# Fitting a minibinder to a Cryptococcus BD-FAE-like protein

How can a small protein cover a largely greasy surface while also satisfying the polar backbone groups that run through it? That is the problem posed by this site on a BD-FAE-like domain-containing protein from Cryptococcus neoformans. Every structure and binding outcome here is computed, not measured.

Target sequence: MTTPITVTFDAKHDLQLDAYLPDTSDKVNGRALSVPVIIHYHRGGMLIGSKSDIYPPFMPVYLQSRKILLISPNYRLLFPSSADDMIKDVRSLFAYIASAENEPSFILYFKGLSVDTSRIVVMGVSGGNYPARAAATLSNIVPRPIGWLDLFGMGSDWLLDFWINGVDVERTMPVDTTLHDMAKQMN

Starting binder, 64 residues: DLEELLRDLYEFLRAYFRYVIEQNPELRNREPDVDVEEVDGYLIITISADPDYPDASLSLIFPL

Initially, the binder's first helix lies across target Y55, P56, F58, Y62 and nearby strands, while its third strand pairs with target W148 and D150. Each round mutates the running best, initially this starting binder, and is judged against it. Mutations come in groups, so individual effects can only be inferred.

## Round 1

Q: Sort V34->T with Y42->E into one of three predicted bins: stronger binder, weaker binder, or no change.

A: Essentially no change, so the starting design stays. Binder position 34 has no steady contact either way. In the second strand, E42 gains a salt bridge to target R144, but the pose shifts and binder I61 trades packing on target W148 for A136. Gains and losses may cancel.

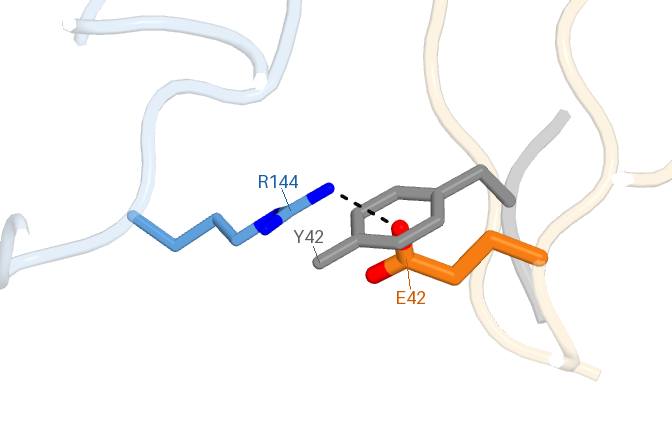
Y42->E near target R144, with the old binder overlaid on the new pose; close-ups show old side chains gray, new ones orange and target residues blue. Only one of the repeated predictions is pictured each time, with dashes for its possible hydrogen bonds; a bond that most other predictions lack is treated as absent in the text.

## Round 2

Q: Do L5->K, L6->I, F12->Y and V34->R weaken predicted binding?

A: Yes, greatly, and the variant cannot be placed reliably. In the running best, helix residues L5, L6 and F12 all cover nonpolar target groups. Burying a charge near target P36 and I68, or a hydroxyl near M59 and L149, could be costly.

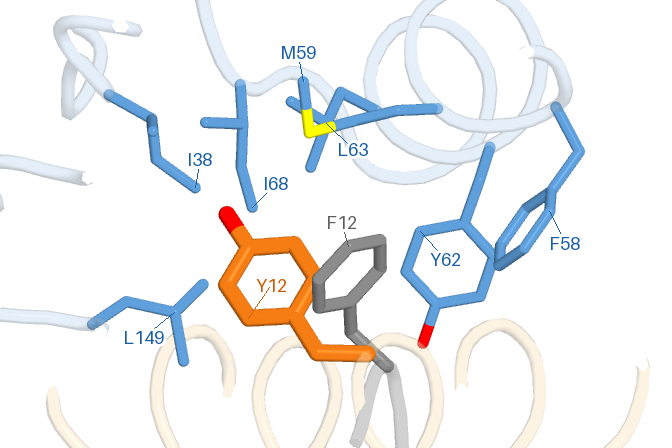
F12->Y overlaid on the earlier pose, near target F58, M59, Y62 and L149.

## Round 3

Q: How would F12->E with I61->A change predicted engagement with the target?

A: It weakens engagement severely, leaving the binder's position uncertain. A carboxylate replaces the ring nestled among target P56, F58, M59, Y62 and L149, while alanine removes bulk that rested on target W148. Both plausibly sacrifice hydrophobic burial.

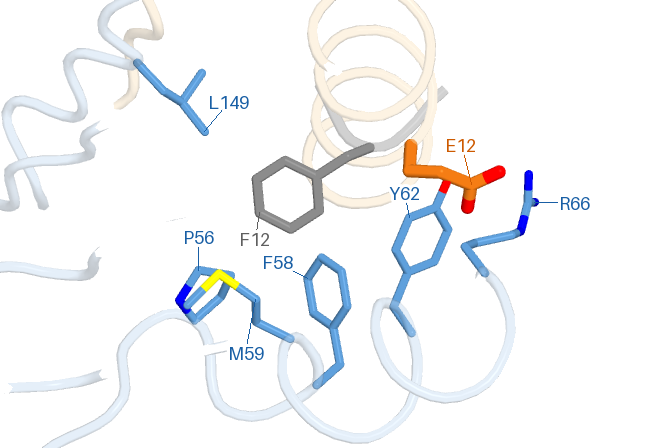
F12->E overlaid on the earlier pose, near target P56, F58, Y62 and L149.

## Round 4

Q: Do Y16->V and L64->E make the modelled association less stable?

A: No, it becomes more stable, and this is the new running best. Position 64 makes no steady contact. In the helix, V16 gives up tyrosine's contacts with target Y55 and F58, including a hydrogen bond, but keeps P56 and L151. The smaller residue may allow better seating: binder F12 reaches target M123, V20 meets target F152, and S57 pairs with that residue's backbone.

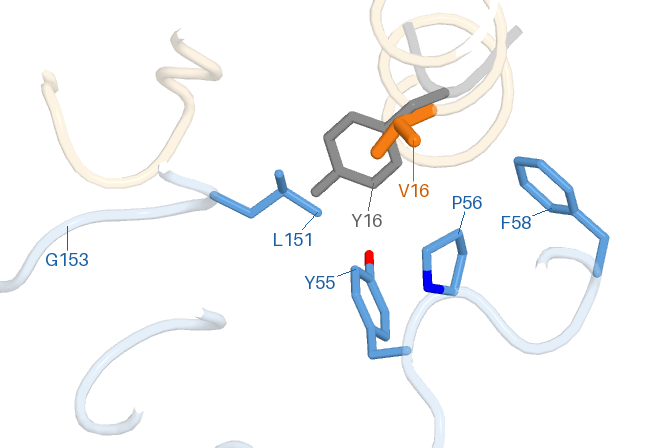
Y16->V beside target Y55, P56, F58 and L151.

## Round 5

Q: How does predicted binding shift, if at all, with Y19->W and L60->W?

A: It shifts downward. Binder W19 still covers target Y55 through F58, but W60 leaves target L149 for I146. The strand pairing slips and binder L58 loses target L151 and F152, suggesting that the added bulk fits poorly.

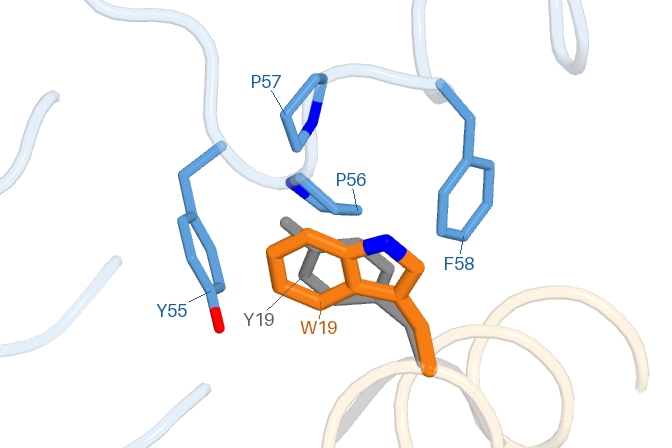
Y19->W against target Y55, P56, P57 and F58.

## Round 6

Q: Explain what L13->R with A15->G does to predicted binding.

A: It impairs binding. Binder L13 rested on target L149, whereas R13 finds no steady partner, and G15 only grazes target F58, which alanine covered. Lost nonpolar contact is a likely cause, and glycine may also loosen the helix.

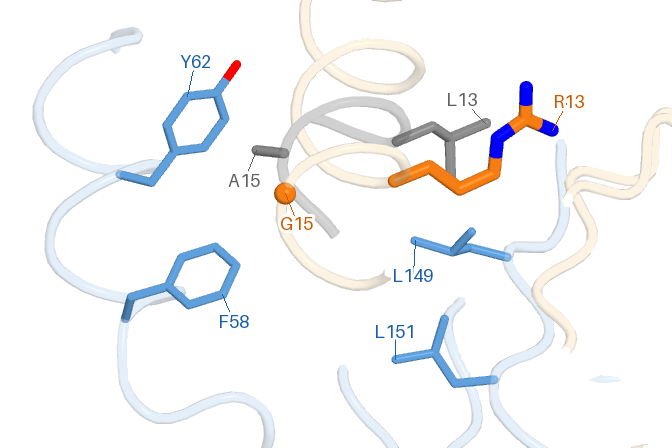
L13->R and A15->G near target F58, Y62, L149 and L151.

## Round 7

Q: Is the D8->E, V16->M variant predicted to be stronger, weaker or unchanged?

A: Weaker. Binder E8 keeps the salt bridge to target R66 but no longer packs against it. M16 touches target P56 and L151 just as valine did, while binder L58 loses target F152. The longer side chains apparently add flexibility without adding partners.

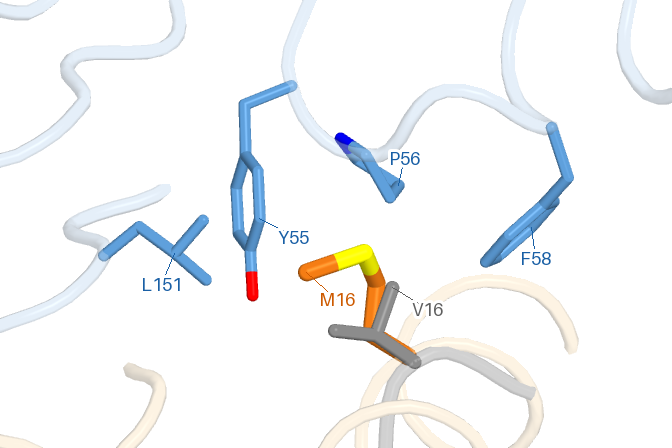
V16->M near target Y55, P56, F58 and L151.

## Round 8

Q: Do Y19->F and Y42->R weaken modelled binding?

A: Yes, they do. Binder F19 retains tyrosine's partners. R42 hydrogen-bonds to the backbone of target A136 but brings positive charge close to target R144. Repulsion may contribute as the strand pairing slips and binder L58 leaves target L151 and F152.

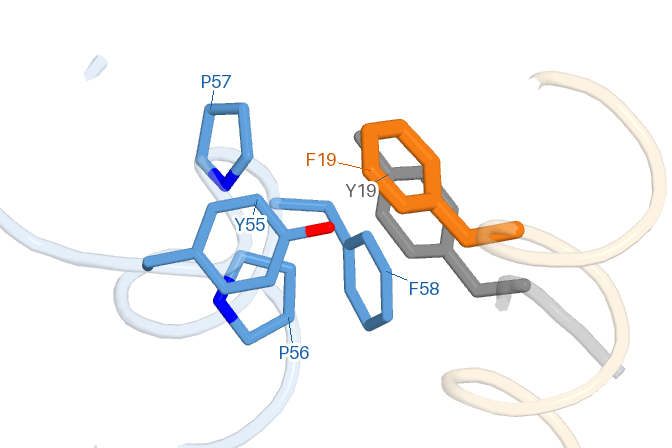
Y19->F against target Y55 through F58, with the old binder overlaid on the new pose.

## Round 9

Q: How would L9->I with Y19->Q change predicted engagement?

A: It weakens engagement. Binder I9 keeps target V121 but loses I38. Q19 merely brushes target P56 and F58, where tyrosine covered the whole Y55–F58 patch. A flat ring probably suits those prolines and aromatics better than an amide.

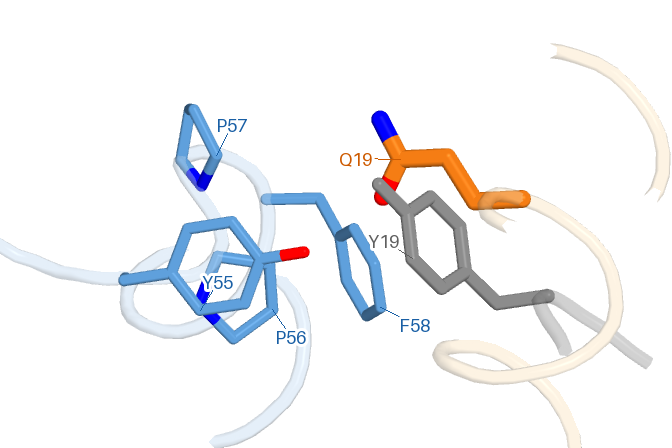
Y19->Q beside target Y55, P56, P57 and F58.

## Round 10

Q: Do V39->K and S57->R make the predicted association less stable?

A: No, it becomes more stable, and both mutations join the running best. Binder position 39 remains without a steady contact, and R57 keeps serine's backbone hydrogen bond to target F152. The contacts do not explain the gain.

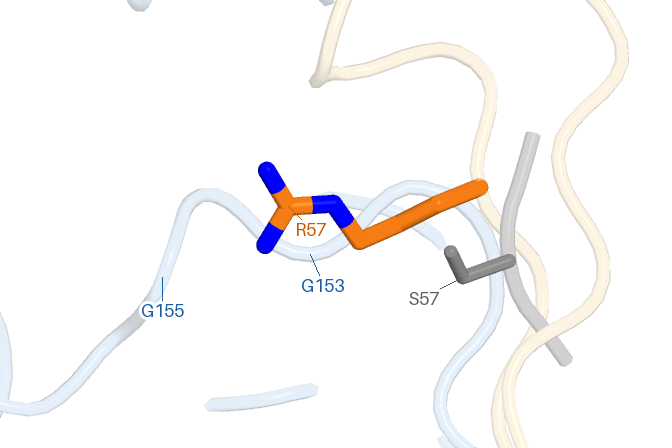
S57->R near target G153 and G155.

## Round 11

Q: Which way, if any, does predicted binding move with L60->I and F62->V?

A: Sharply downward. In the third strand, I60 loses target L149, and V62 loses phenylalanine's light touch on target I146 and G147. Binder R57 and L58 also release target F152. Branching close to the backbone may deny these residues the necessary reach.

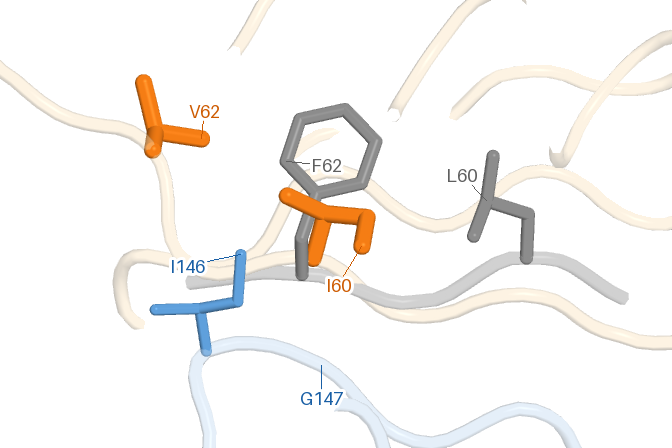
L60->I and F62->V near target I146 and G147, with the old binder overlaid on the new pose.

## Round 12

Q: Explain what A56->V, L58->Q, L60->A and I61->T do to modelled binding.

A: They impair it greatly. Binder V56 only skims target M154. Q58 and A60 give up leucine's firm packing on target L151, F152 and L149. T61 adds a hydrogen bond to the backbone of target W148, but this seemingly cannot replace the strand's hydrophobic face.

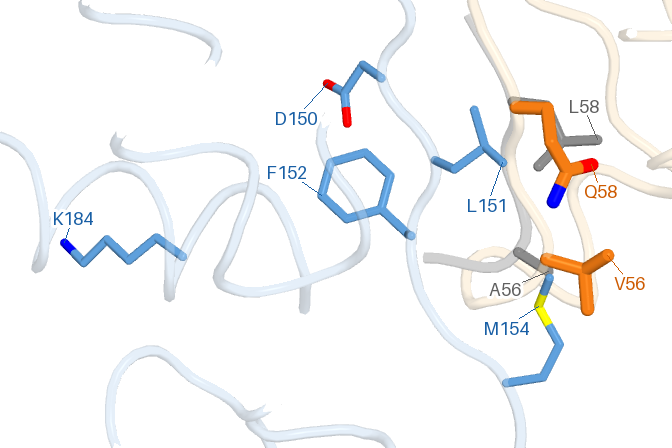
L58->Q and A56->V near target D150, L151, F152 and M154.

## Round 13

Q: Sort V16->Y with P63->K by prediction: stronger, weaker or no change.

A: Weaker. Binder K63 loses proline's faint contact with target I146. Y16 reaches target Y55 and L151 as well as P56, but the contacts with target M123 and F152 gained in round 4 disappear. This supports the idea that a large ring here props the binder out of position.

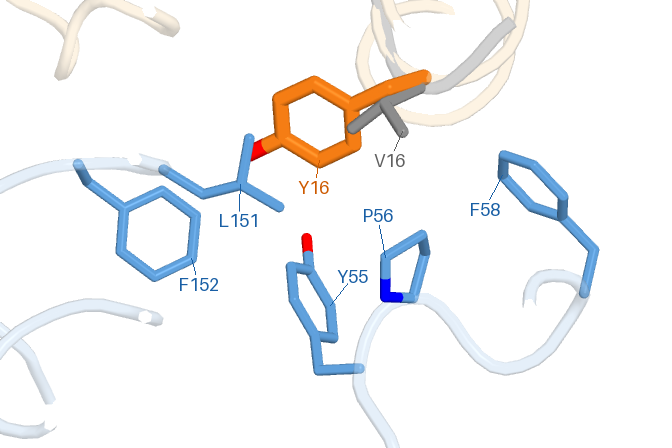
V16->Y among target Y55, P56, F58, L151 and F152.

## Round 14

Q: Do L9->Y and Q23->T weaken predicted binding?

A: Yes, substantially. Binder T23 hardly reaches target Y55, and Y9 keeps leucine's partners, target I38 and V121. Yet the pose moves: binder F12 loses target P56 and L58 loses target F152, although E11 gains a salt bridge to target R66. Tyrosine may be too bulky here.

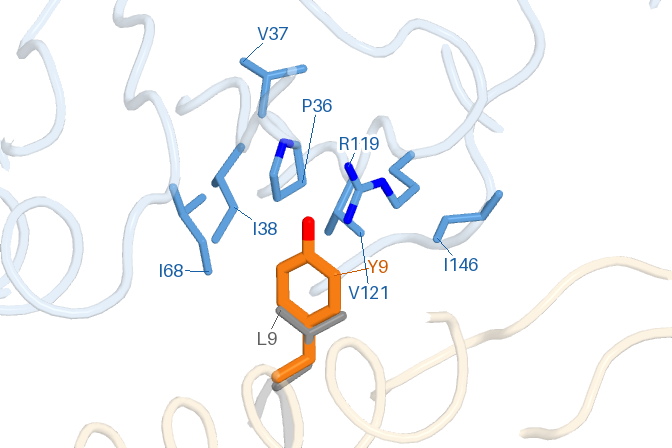
L9->Y near target I38, I68 and V121, with the old binder overlaid on the new pose.

## Round 15

Q: How would D1->S, L2->N, A15->L and L58->I change modelled engagement?

A: They strengthen it, giving a new running best. Binder S1 and N2 make only glancing contacts, like their predecessors. L15 keeps target F58 and Y62, perhaps covering them more fully, and I58 keeps target L151 and F152. Binder P63 settles onto target I146, while L9 loses target I38. No single mutation can be credited.

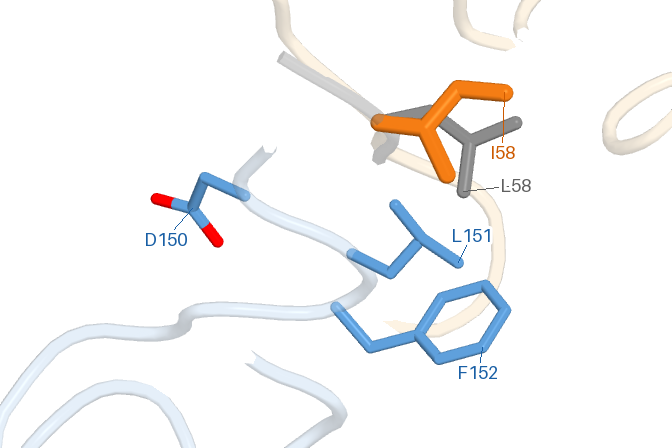
L58->I beside target D150, L151 and F152.

## Round 16

Q: Do L15->A, V16->F, N24->S and V34->I make the predicted association less stable?

A: Yes, much less stable. Binder positions 24 and 34 lack steady contacts throughout, and A15 loses target Y62. F16 adds target Y55 and F58, but binder F12 loses target M123 and the strand releases target F152, echoing round 13.

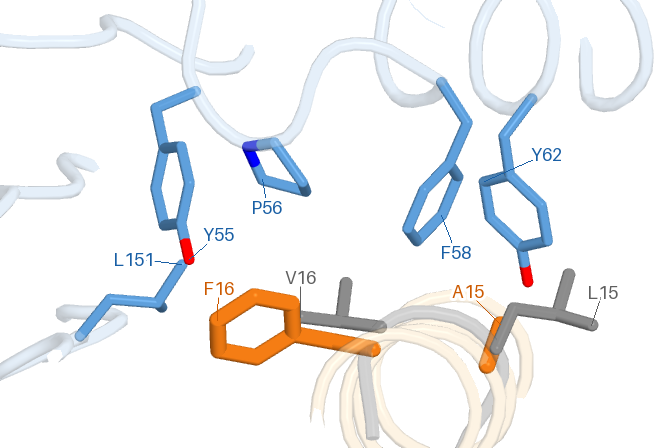
V16->F and L15->A near target Y55, P56, F58, Y62 and L151.

## Round 17

Q: How does predicted binding shift, if at all, with Y42->F and F62->L?

A: It shifts downward. Binder position 42 stays marginal, brushing target T137 instead of I146. L62 only grazes target I146, where phenylalanine packed, so the ring's reach may matter.

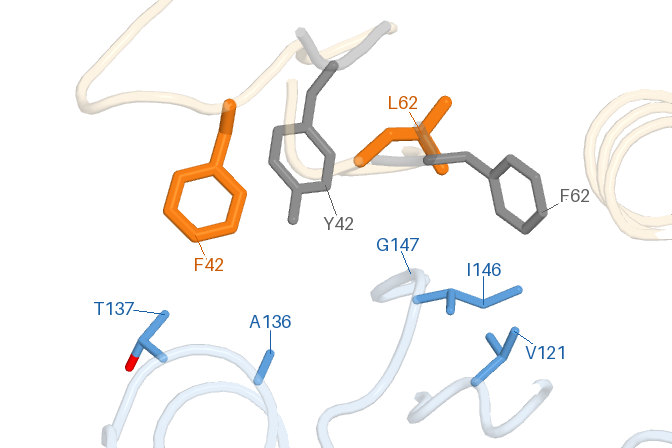
F62->L and Y42->F near target A136, T137, I146 and G147.

## The final design

The overall best comes from round 15 and retains the mutations of rounds 4 and 10. Its interface is confidently modelled, and its predicted binding is far better than that of the starting design.

Final sequence: SNEELLRDLYEFLRLVFRYVIEQNPELRNREPDVDVEEKDGYLIITISADPDYPDARISLIFPE

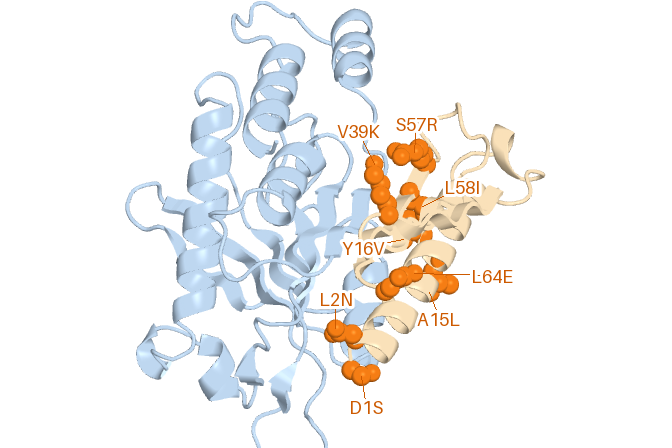
The final complex, with the target pale blue, the binder pale orange and side chains that differ from the start as orange spheres.

## What this target wants

The predictions favor a hydrophobic helix face centered on binder F12, among target P56, F58, M59, Y62, M123 and L149. Around it, they favor leucines at binder positions 5, 9 and 15, a compact valine at 16, tyrosine at 19 over target Y55–F58, and D8 paired with target R66.

They also favor a strand whose backbone pairs with target F152, D150 and W148 through binder positions 57, 59 and 61. Its nonpolar side chains complete the interface: I58 on target L151 and F152, L60 on L149, I61 on W148, and F62 on I146.

With the caution that no mutation is tested alone, the predictions argue against polar or charged replacements at binder positions 5, 12, 13 and 58, extra bulk at 9 and 16, reshaping L60, shrinking F62, and positive charge beside target R144.